Student: A tyrosine sits on a helix of our target, the addiction module toxin RelE from Bacteroidota, with a leucine and a glutamate nearby. What does such a surface want from a nanobody?

The target is: MKVFSTPEFKHEFEKLIKNNSYKYLSKEIISKYFGQSVEEVSDGVKLNGNALNAFIKKRIGGSGGSRLYLLIIQTADSVYFTFIHPKTGSAGYENITSDKKAQLLEDVYDCISKNNLYELSPCEEKKKIIFSEVKTVTV

The starting nanobody is: DVQLQESGGGLVQAGGSLRLSCAASGSFLSFFAVGWWRQAPGKEREFVARILVGWGTKLADSVKGRFTISIDSAENTLALQMNRLKPEDTAVYYCFARGIPGYWGQGTQVTVSS

Computed backbone of the complex, before any changes:
Amino acid sequence: MKVFSTPEFKHEFEKLIKNNSYKYLSKEIISKYFGQSVEEVSDGVKLNGNALNAFIKKRIGGSGGSRLYLLIIQTADSVYFTFIHPKTGSAGYENITSDKKAQLLEDVYDCISKNNLYELSPCEEKKKIIFSEVKTVTV
Amino acid sequence: DVQLQESGGGLVQAGGSLRLSCAASGSFLSFFAVGWWRQAPGKEREFVARILVGWGTKLADSVKGRFTISIDSAENTLALQMNRLKPEDTAVYYCFARGIPGYWGQGTQVTVSS
């Protein structure tokens, strides 16, 4: 299974992991998504009805504080990380609005159509995620 | 490789109606967006309508209230119902399916006479 992300996800992820509360994210994403099949990572809330390419909301992180929303698109053979956001208990932001979800979906589809993506891989020690630009190759 | 084939184009008088259909060799549910663009002579392609599969629809402002887009899952066809047609709706209408990769149809001519 290949793992990709949008530039927006990369930016937000890199901001989060500078905070000690979120330093676990790299290892958790590596353990859950790399070396797995799409079926093995299909847990979460599917947001897009009967579509065959699933738009999924997940909670990631430990029980209690430091939990986050992770929005992904799953195809038959790939996962696309689209959005990551800390869940704040005091703000009551349990769900992202329908308009924001639709915007994120359109933005991700635009990134895919333009090859404006990163391919994600674990570093050798499986402690960090490497973001590699997807190259457009003209034959 | 998915093939898209439009049908239902033709000549119609202003104020009339036309229904375009698009057939696909693969399921429309396997795409994340499907819809219609159009191109008038000497102009750039223009967005008409699309469905985010499993989510919702969007129409261009110029066609809101006149056009309706739908998928027939049983027939695996994408339809564009066009009502109260105007001469400015004259164009080649293209079916599209956006996935990985994306696909375009060959187009069907719609001509609206005054």

Tutor: We can compare mutants with the baseline, the best design so far. All structures and binding outcomes here are computed predictions, not measurements. Numbering runs sequentially along each chain and follows no antibody scheme.

Student: What do Leu29Ile, Phe31Leu and Phe32Tyr do in the binder's CDR1 loop?

Tutor: Predicted affinity decreases. These substitutions reshape two hydrophobic side chains and add a ring hydroxyl, but neither this mutant nor the start docks reliably, so contacts cannot explain the result.

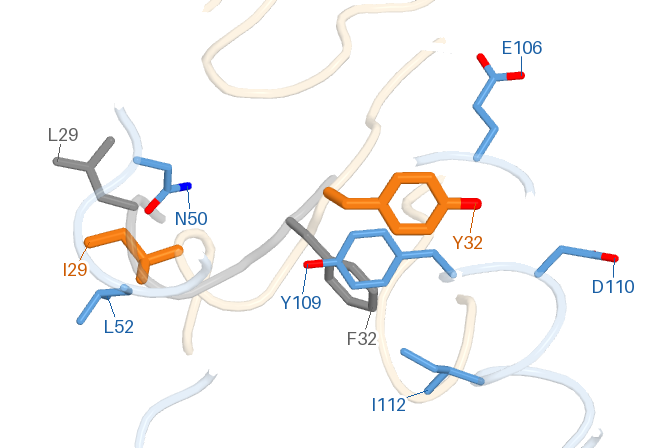
Phe32Tyr and Leu29Ile are shown with old side chains gray, new ones orange, and target residues, including Leu52, Glu106 and Tyr109, blue. Each close-up shows one of several predicted models, with close polar atoms joined by dashes; the text counts only contacts that most of the models share.

Student: And Ser30Gly and Phe32Tyr, with Leu52Ile in CDR2?

Tutor: That mutant is inferior by the score. Glycine may loosen CDR1, though the binder's placement remains too uncertain to tell.

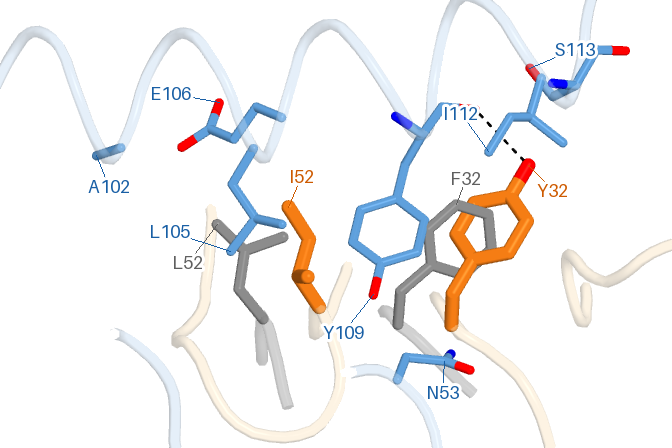
Phe32Tyr and Leu52Ile appear with target Ala102, Leu105, Glu106 and Tyr109.

Student: What about Leu52Lys and Gly54Asn in CDR2, plus Ile100Leu in CDR3?

Tutor: They are predicted to destabilize the complex. CDR2 becomes more polar, and still no dependable binding mode emerges.

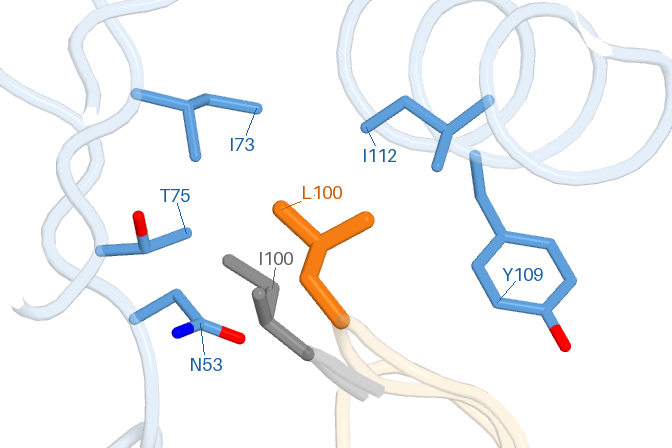
Ile100Leu is shown with target Ile73, Tyr109 and Ile112, the old binder overlaid on the new pose.

Student: How do Leu29Val, Ser30His and Gly54Glu fare?

Tutor: Predicted affinity is essentially unchanged. A smaller hydrophobe, an imidazole and an added acid leave the docking unresolved, and the start remains the baseline.

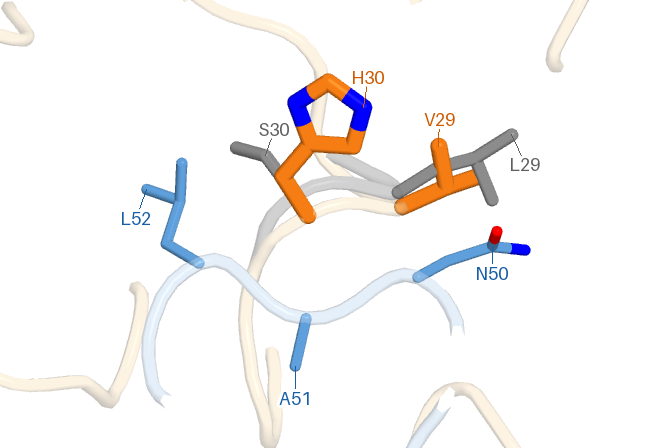
Ser30His and Leu29Val appear with target Asn50, Ala51 and Leu52, the old binder overlaid on the new pose.

Student: Suppose CDR1 takes Phe31Asn and Phe32Arg.

Tutor: The result is inferior by the score. Losing both rings may remove useful hydrophobic surface, but there is no trustworthy pose to confirm that.

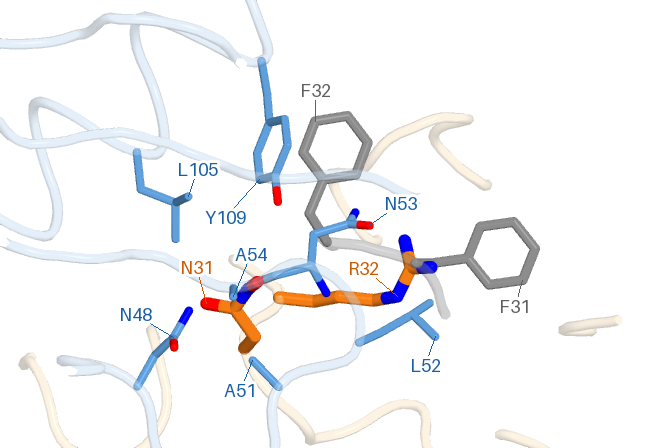
Phe32Arg and Phe31Asn are drawn with target Leu52, Leu105 and Tyr109.

Student: And Ser30Asn with Phe32Val?

Tutor: Predicted affinity increases, making this the baseline. The binder now has a credible pose, with its Val32 resting against target Leu105 and Tyr109 and its Asn30 grazing target Leu52, Asn53 and Tyr109. Valine plausibly suits that hydrophobic helix face, but neither substitution can be credited alone.

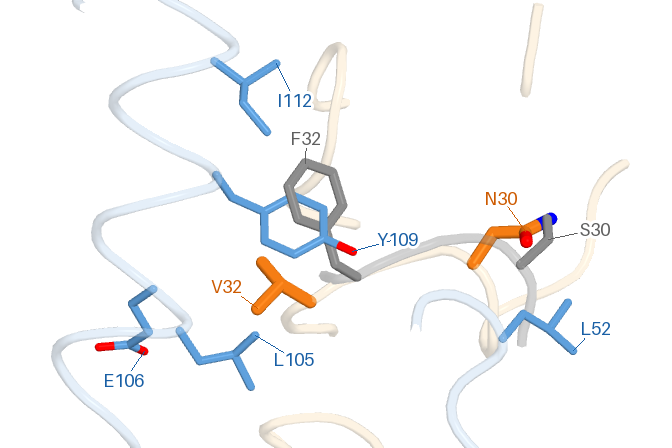
Phe32Val and Ser30Asn appear with target Leu52, Leu105 and Tyr109.

Student: What follows from Asn30Tyr, with Arg50Pro and Gly54Pro in CDR2?

Tutor: Predicted affinity decreases, and the pose becomes uncertain. In the baseline, binder Arg50 forms a salt bridge with target Glu106, and binder Gly54 shares a backbone hydrogen bond with target Gly49. Proline has neither a charge nor a backbone NH, so both links may suffer.

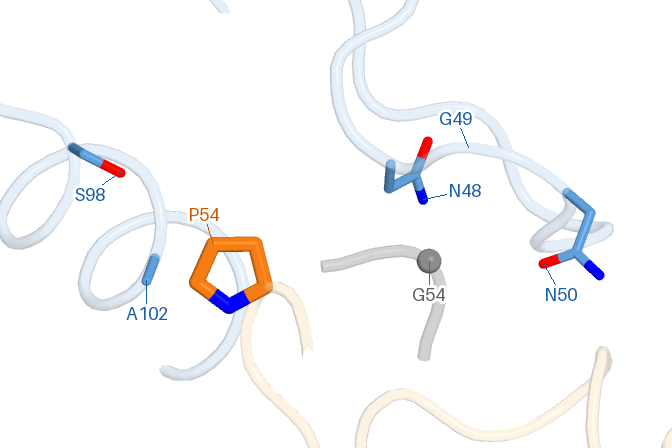
Gly54Pro is shown with target Asn48, Gly49 and Asn50, the mutant overlaid on the earlier pose.

Student: What about Asn30Tyr with Arg98Ser and Gly99Leu in CDR3?

Tutor: This mutant is far inferior by the score and lacks a reliable placement. The replaced residues only brush the target, Arg98 at its Glu106 and Asp110, Gly99 at its Tyr109 and Ser113. Added bulk, or lost positive charge near those acids, could be responsible.

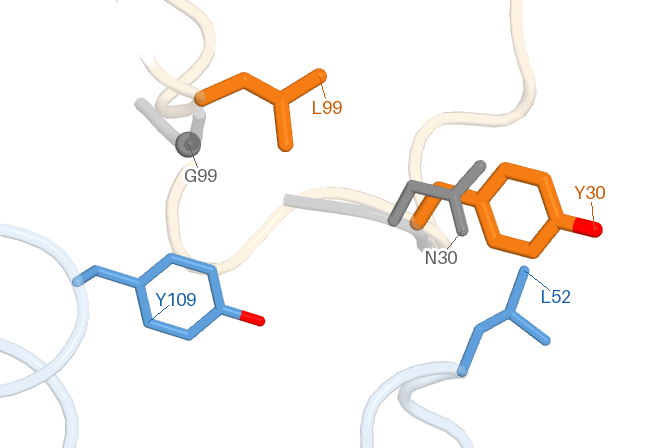
Asn30Tyr and Gly99Leu appear with target Leu52 and Tyr109, the mutant overlaid on the earlier pose.

Student: And Arg98Thr with Ile100Met?

Tutor: They are predicted to destabilize the complex greatly, leaving no clear pose. In the baseline, binder Ile100 lies against target Tyr109 and Ile112. Flexible methionine may fill that spot less well, and the arginine's charge is again gone.

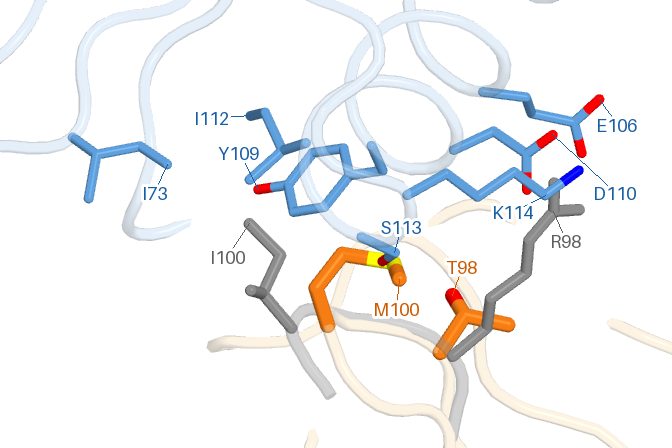
Ile100Met and Arg98Thr are drawn with target Glu106, Tyr109, Asp110 and Ile112, the mutant overlaid on the earlier pose.

Student: How does Gly54Pro do alongside Gly99Ser?

Tutor: The pair is inferior by the score, with doubtful docking. Glycine permits backbone shapes that other residues resist, which may matter beside target Gly49 or in CDR3.

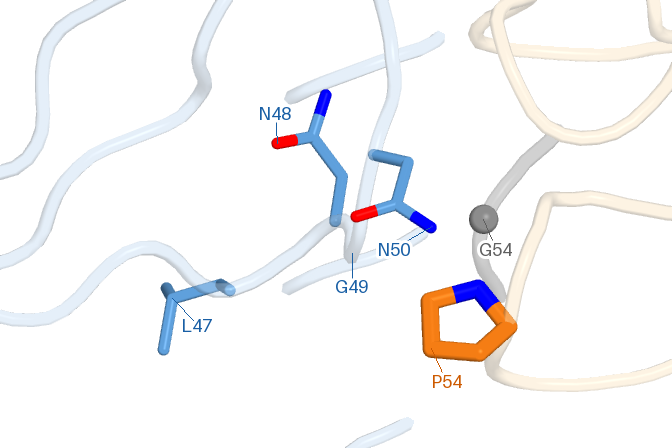
Gly54Pro appears with target Leu47, Asn48, Gly49 and Asn50.

Student: What do Val32Leu and Gly54Thr do?

Tutor: Predicted affinity decreases sharply, and the binder no longer settles convincingly. Leucine might fit target Leu105 and Tyr109 differently from valine, or branched threonine might disturb the backbone bond to target Gly49. The two effects cannot be separated.

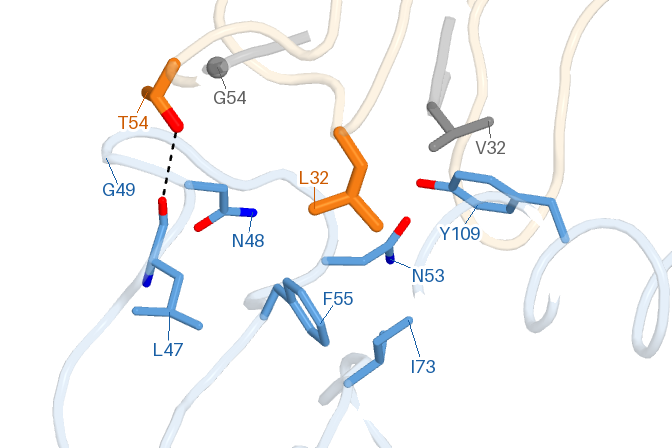
Val32Leu and Gly54Thr are shown with target Asn48, Gly49, Phe55 and Tyr109.

Student: And Asn30Gln with Trp55Arg in CDR2?

Tutor: That mutant is far inferior by the score, its placement unresolved. Binder Trp55 normally nestles among target Leu47, Asn48, Phe55, Lys101, Ala102 and Leu105. A largely hydrophobic patch edged by lysine is probably a poor home for arginine, although the glutamine may contribute too.

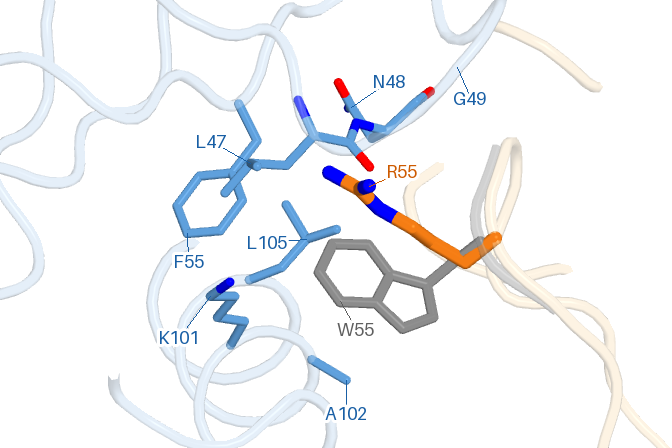
Trp55Arg appears with target Leu47, Phe55, Lys101 and Leu105, the mutant overlaid on the earlier pose.

Student: What about Asn30Gly and Arg98His?

Tutor: They are predicted to destabilize the complex strongly, and no firm pose remains. The light contacts of the old residues hardly explain so large a drop. Every mutant replacing Arg98 fares badly, suggesting that its charge matters, but each carries another substitution.

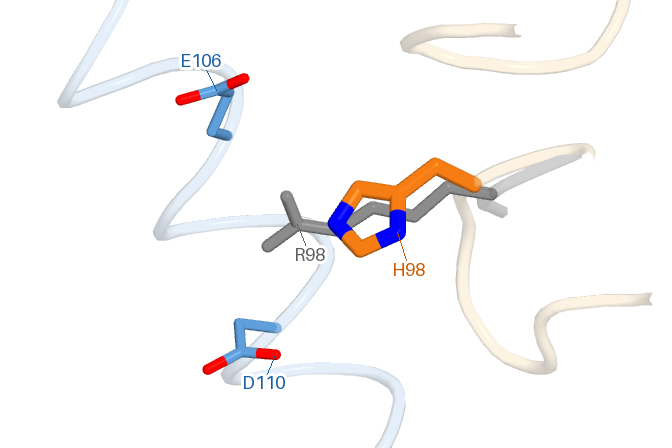
Arg98His is drawn with target Glu106 and Asp110, the mutant overlaid on the earlier pose.

Student: Suppose we take Val32Tyr and Ala33Lys in CDR1, with Gly56Asn in CDR2.

Tutor: Predicted affinity increases greatly, and all three join the baseline. Tyr32 keeps valine's contacts with target Leu105 and Tyr109 and also reaches Glu106. Where Ala33 has no lasting contact, Lys33 forms a salt bridge with that glutamate. Position 56 makes no consistent contact before or after.

Elsewhere, binder Leu29 gains packing against target Asn50, while target Glu106 loses its bridge to binder Arg50 and its packing with binder Leu52. The acid thus changes partners. Lysine may be better placed to pair with it while the broad ring covers the helix, though the gain belongs to the whole set.

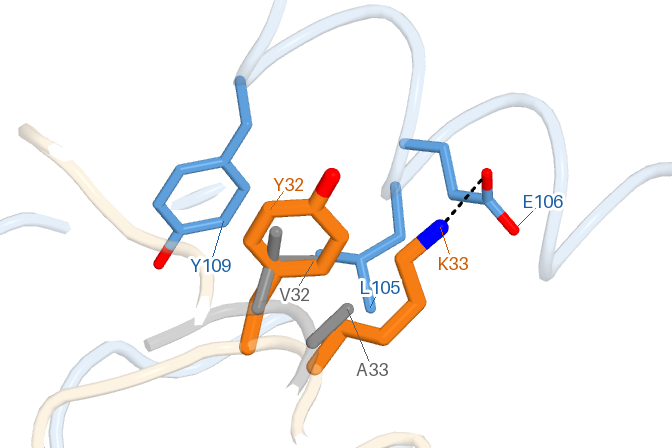
Val32Tyr and Ala33Lys appear with target Leu105, Glu106 and Tyr109.

Student: How do Leu52Ile, Val53Gly and Trp55Phe fare in CDR2?

Tutor: This mutant is superior by the score and becomes the baseline. Binder Ile52 extends leucine's contact with target Ala102 to Leu105 and Glu106. Gly53 gives up valine's packing against target Ala51 and merely skims Leu47, Asn48 and Leu105. The new phenylalanine keeps target Leu47, Phe55, Lys101 and Ala102, but lacks tryptophan's contacts with Asn48 and Leu105.

Binder Asn56 now hydrogen-bonds to target Ser98, including its backbone. Binder Asn30 bonds to the backbone of target Leu52, while binder Leu29 loses its own backbone bond there and its packing against target Asn50 and Leu52. Perhaps a slimmer CDR2 lets the loops reseat.

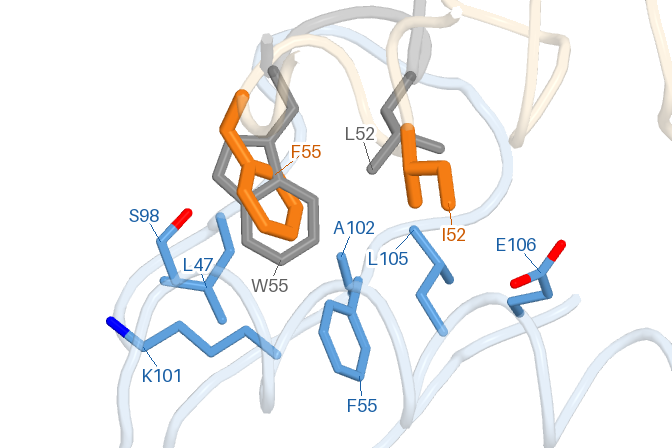
Trp55Phe and Leu52Ile are shown with target Leu47, Phe55, Ala102, Leu105 and Glu106.

Student: And Gly53Ser, Phe55Leu and Ile100Ser?

Tutor: Predicted affinity decreases steeply. Ser53 adds a hydrogen bond to the backbone of target Asn48, and Leu55 keeps the ring's partners and adds target Leu105. Binder Leu29 also regains its packing against target Asn50 and its backbone bond with target Leu52.

However, Ser100 loses isoleucine's contact with target Tyr109, and binder Ile52 leaves target Leu105. Binder Asn30 and Asn56 also lose their bonds to the target backbone. These losses apparently outweigh the gains, so new contacts alone do not guarantee improvement.

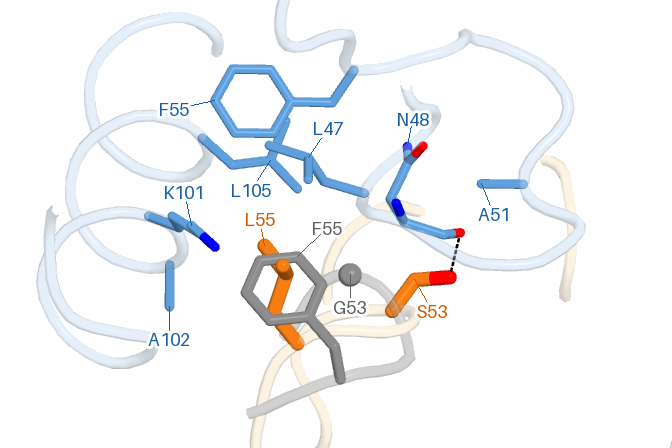
Phe55Leu and Gly53Ser appear with target Leu47, Asn48, Phe55 and Leu105.

Student: Which design comes out best overall?

Tutor: The one carrying Ser30Asn, Phe32Tyr, Ala33Lys, Leu52Ile, Val53Gly, Trp55Phe and Gly56Asn. It is far superior to the start by the score, and its interface is confidently predicted.

Its sequence is: DVQLQESGGGLVQAGGSLRLSCAASGSFLNFYKVGWWRQAPGKEREFVARIIGGFNTKLADSVKGRFTISIDSAENTLALQMNRLKPEDTAVYYCFARGIPGYWGQGTQVTVSS

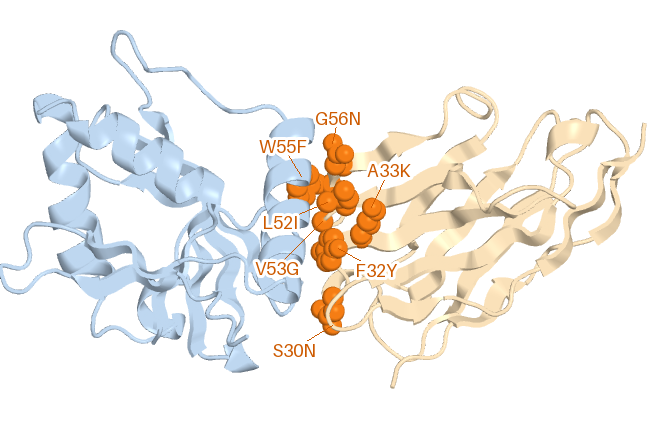
The whole final complex shows the target in pale blue and the binder in pale orange, with side chains that differ from the start as orange spheres.

Student: So what does this target want from a binder?

Tutor: The predictions favor hydrophobic cover for the target helix from Ala102 to Tyr109, supplied by binder Tyr32, Ile52 and Ile100, and a positive partner for target Glu106, here Lys33. They favor an aromatic ring at binder position 55, against target Leu47, Phe55, Lys101 and Ala102. Small polar side chains complete the interface, with binder Asn30 bonding to the backbone of target Leu52, and binder Asn56 to target Ser98 and Asp99.

They disfavor combinations that put proline in CDR2, arginine at 55 or serine at 100, or that remove Arg98, and no mutant replacing Gly54 improves on its baseline. These are inferences from grouped substitutions, and context matters: Phe32Tyr and Leu52Ile appear together in an inferior mutant as well as in the best design.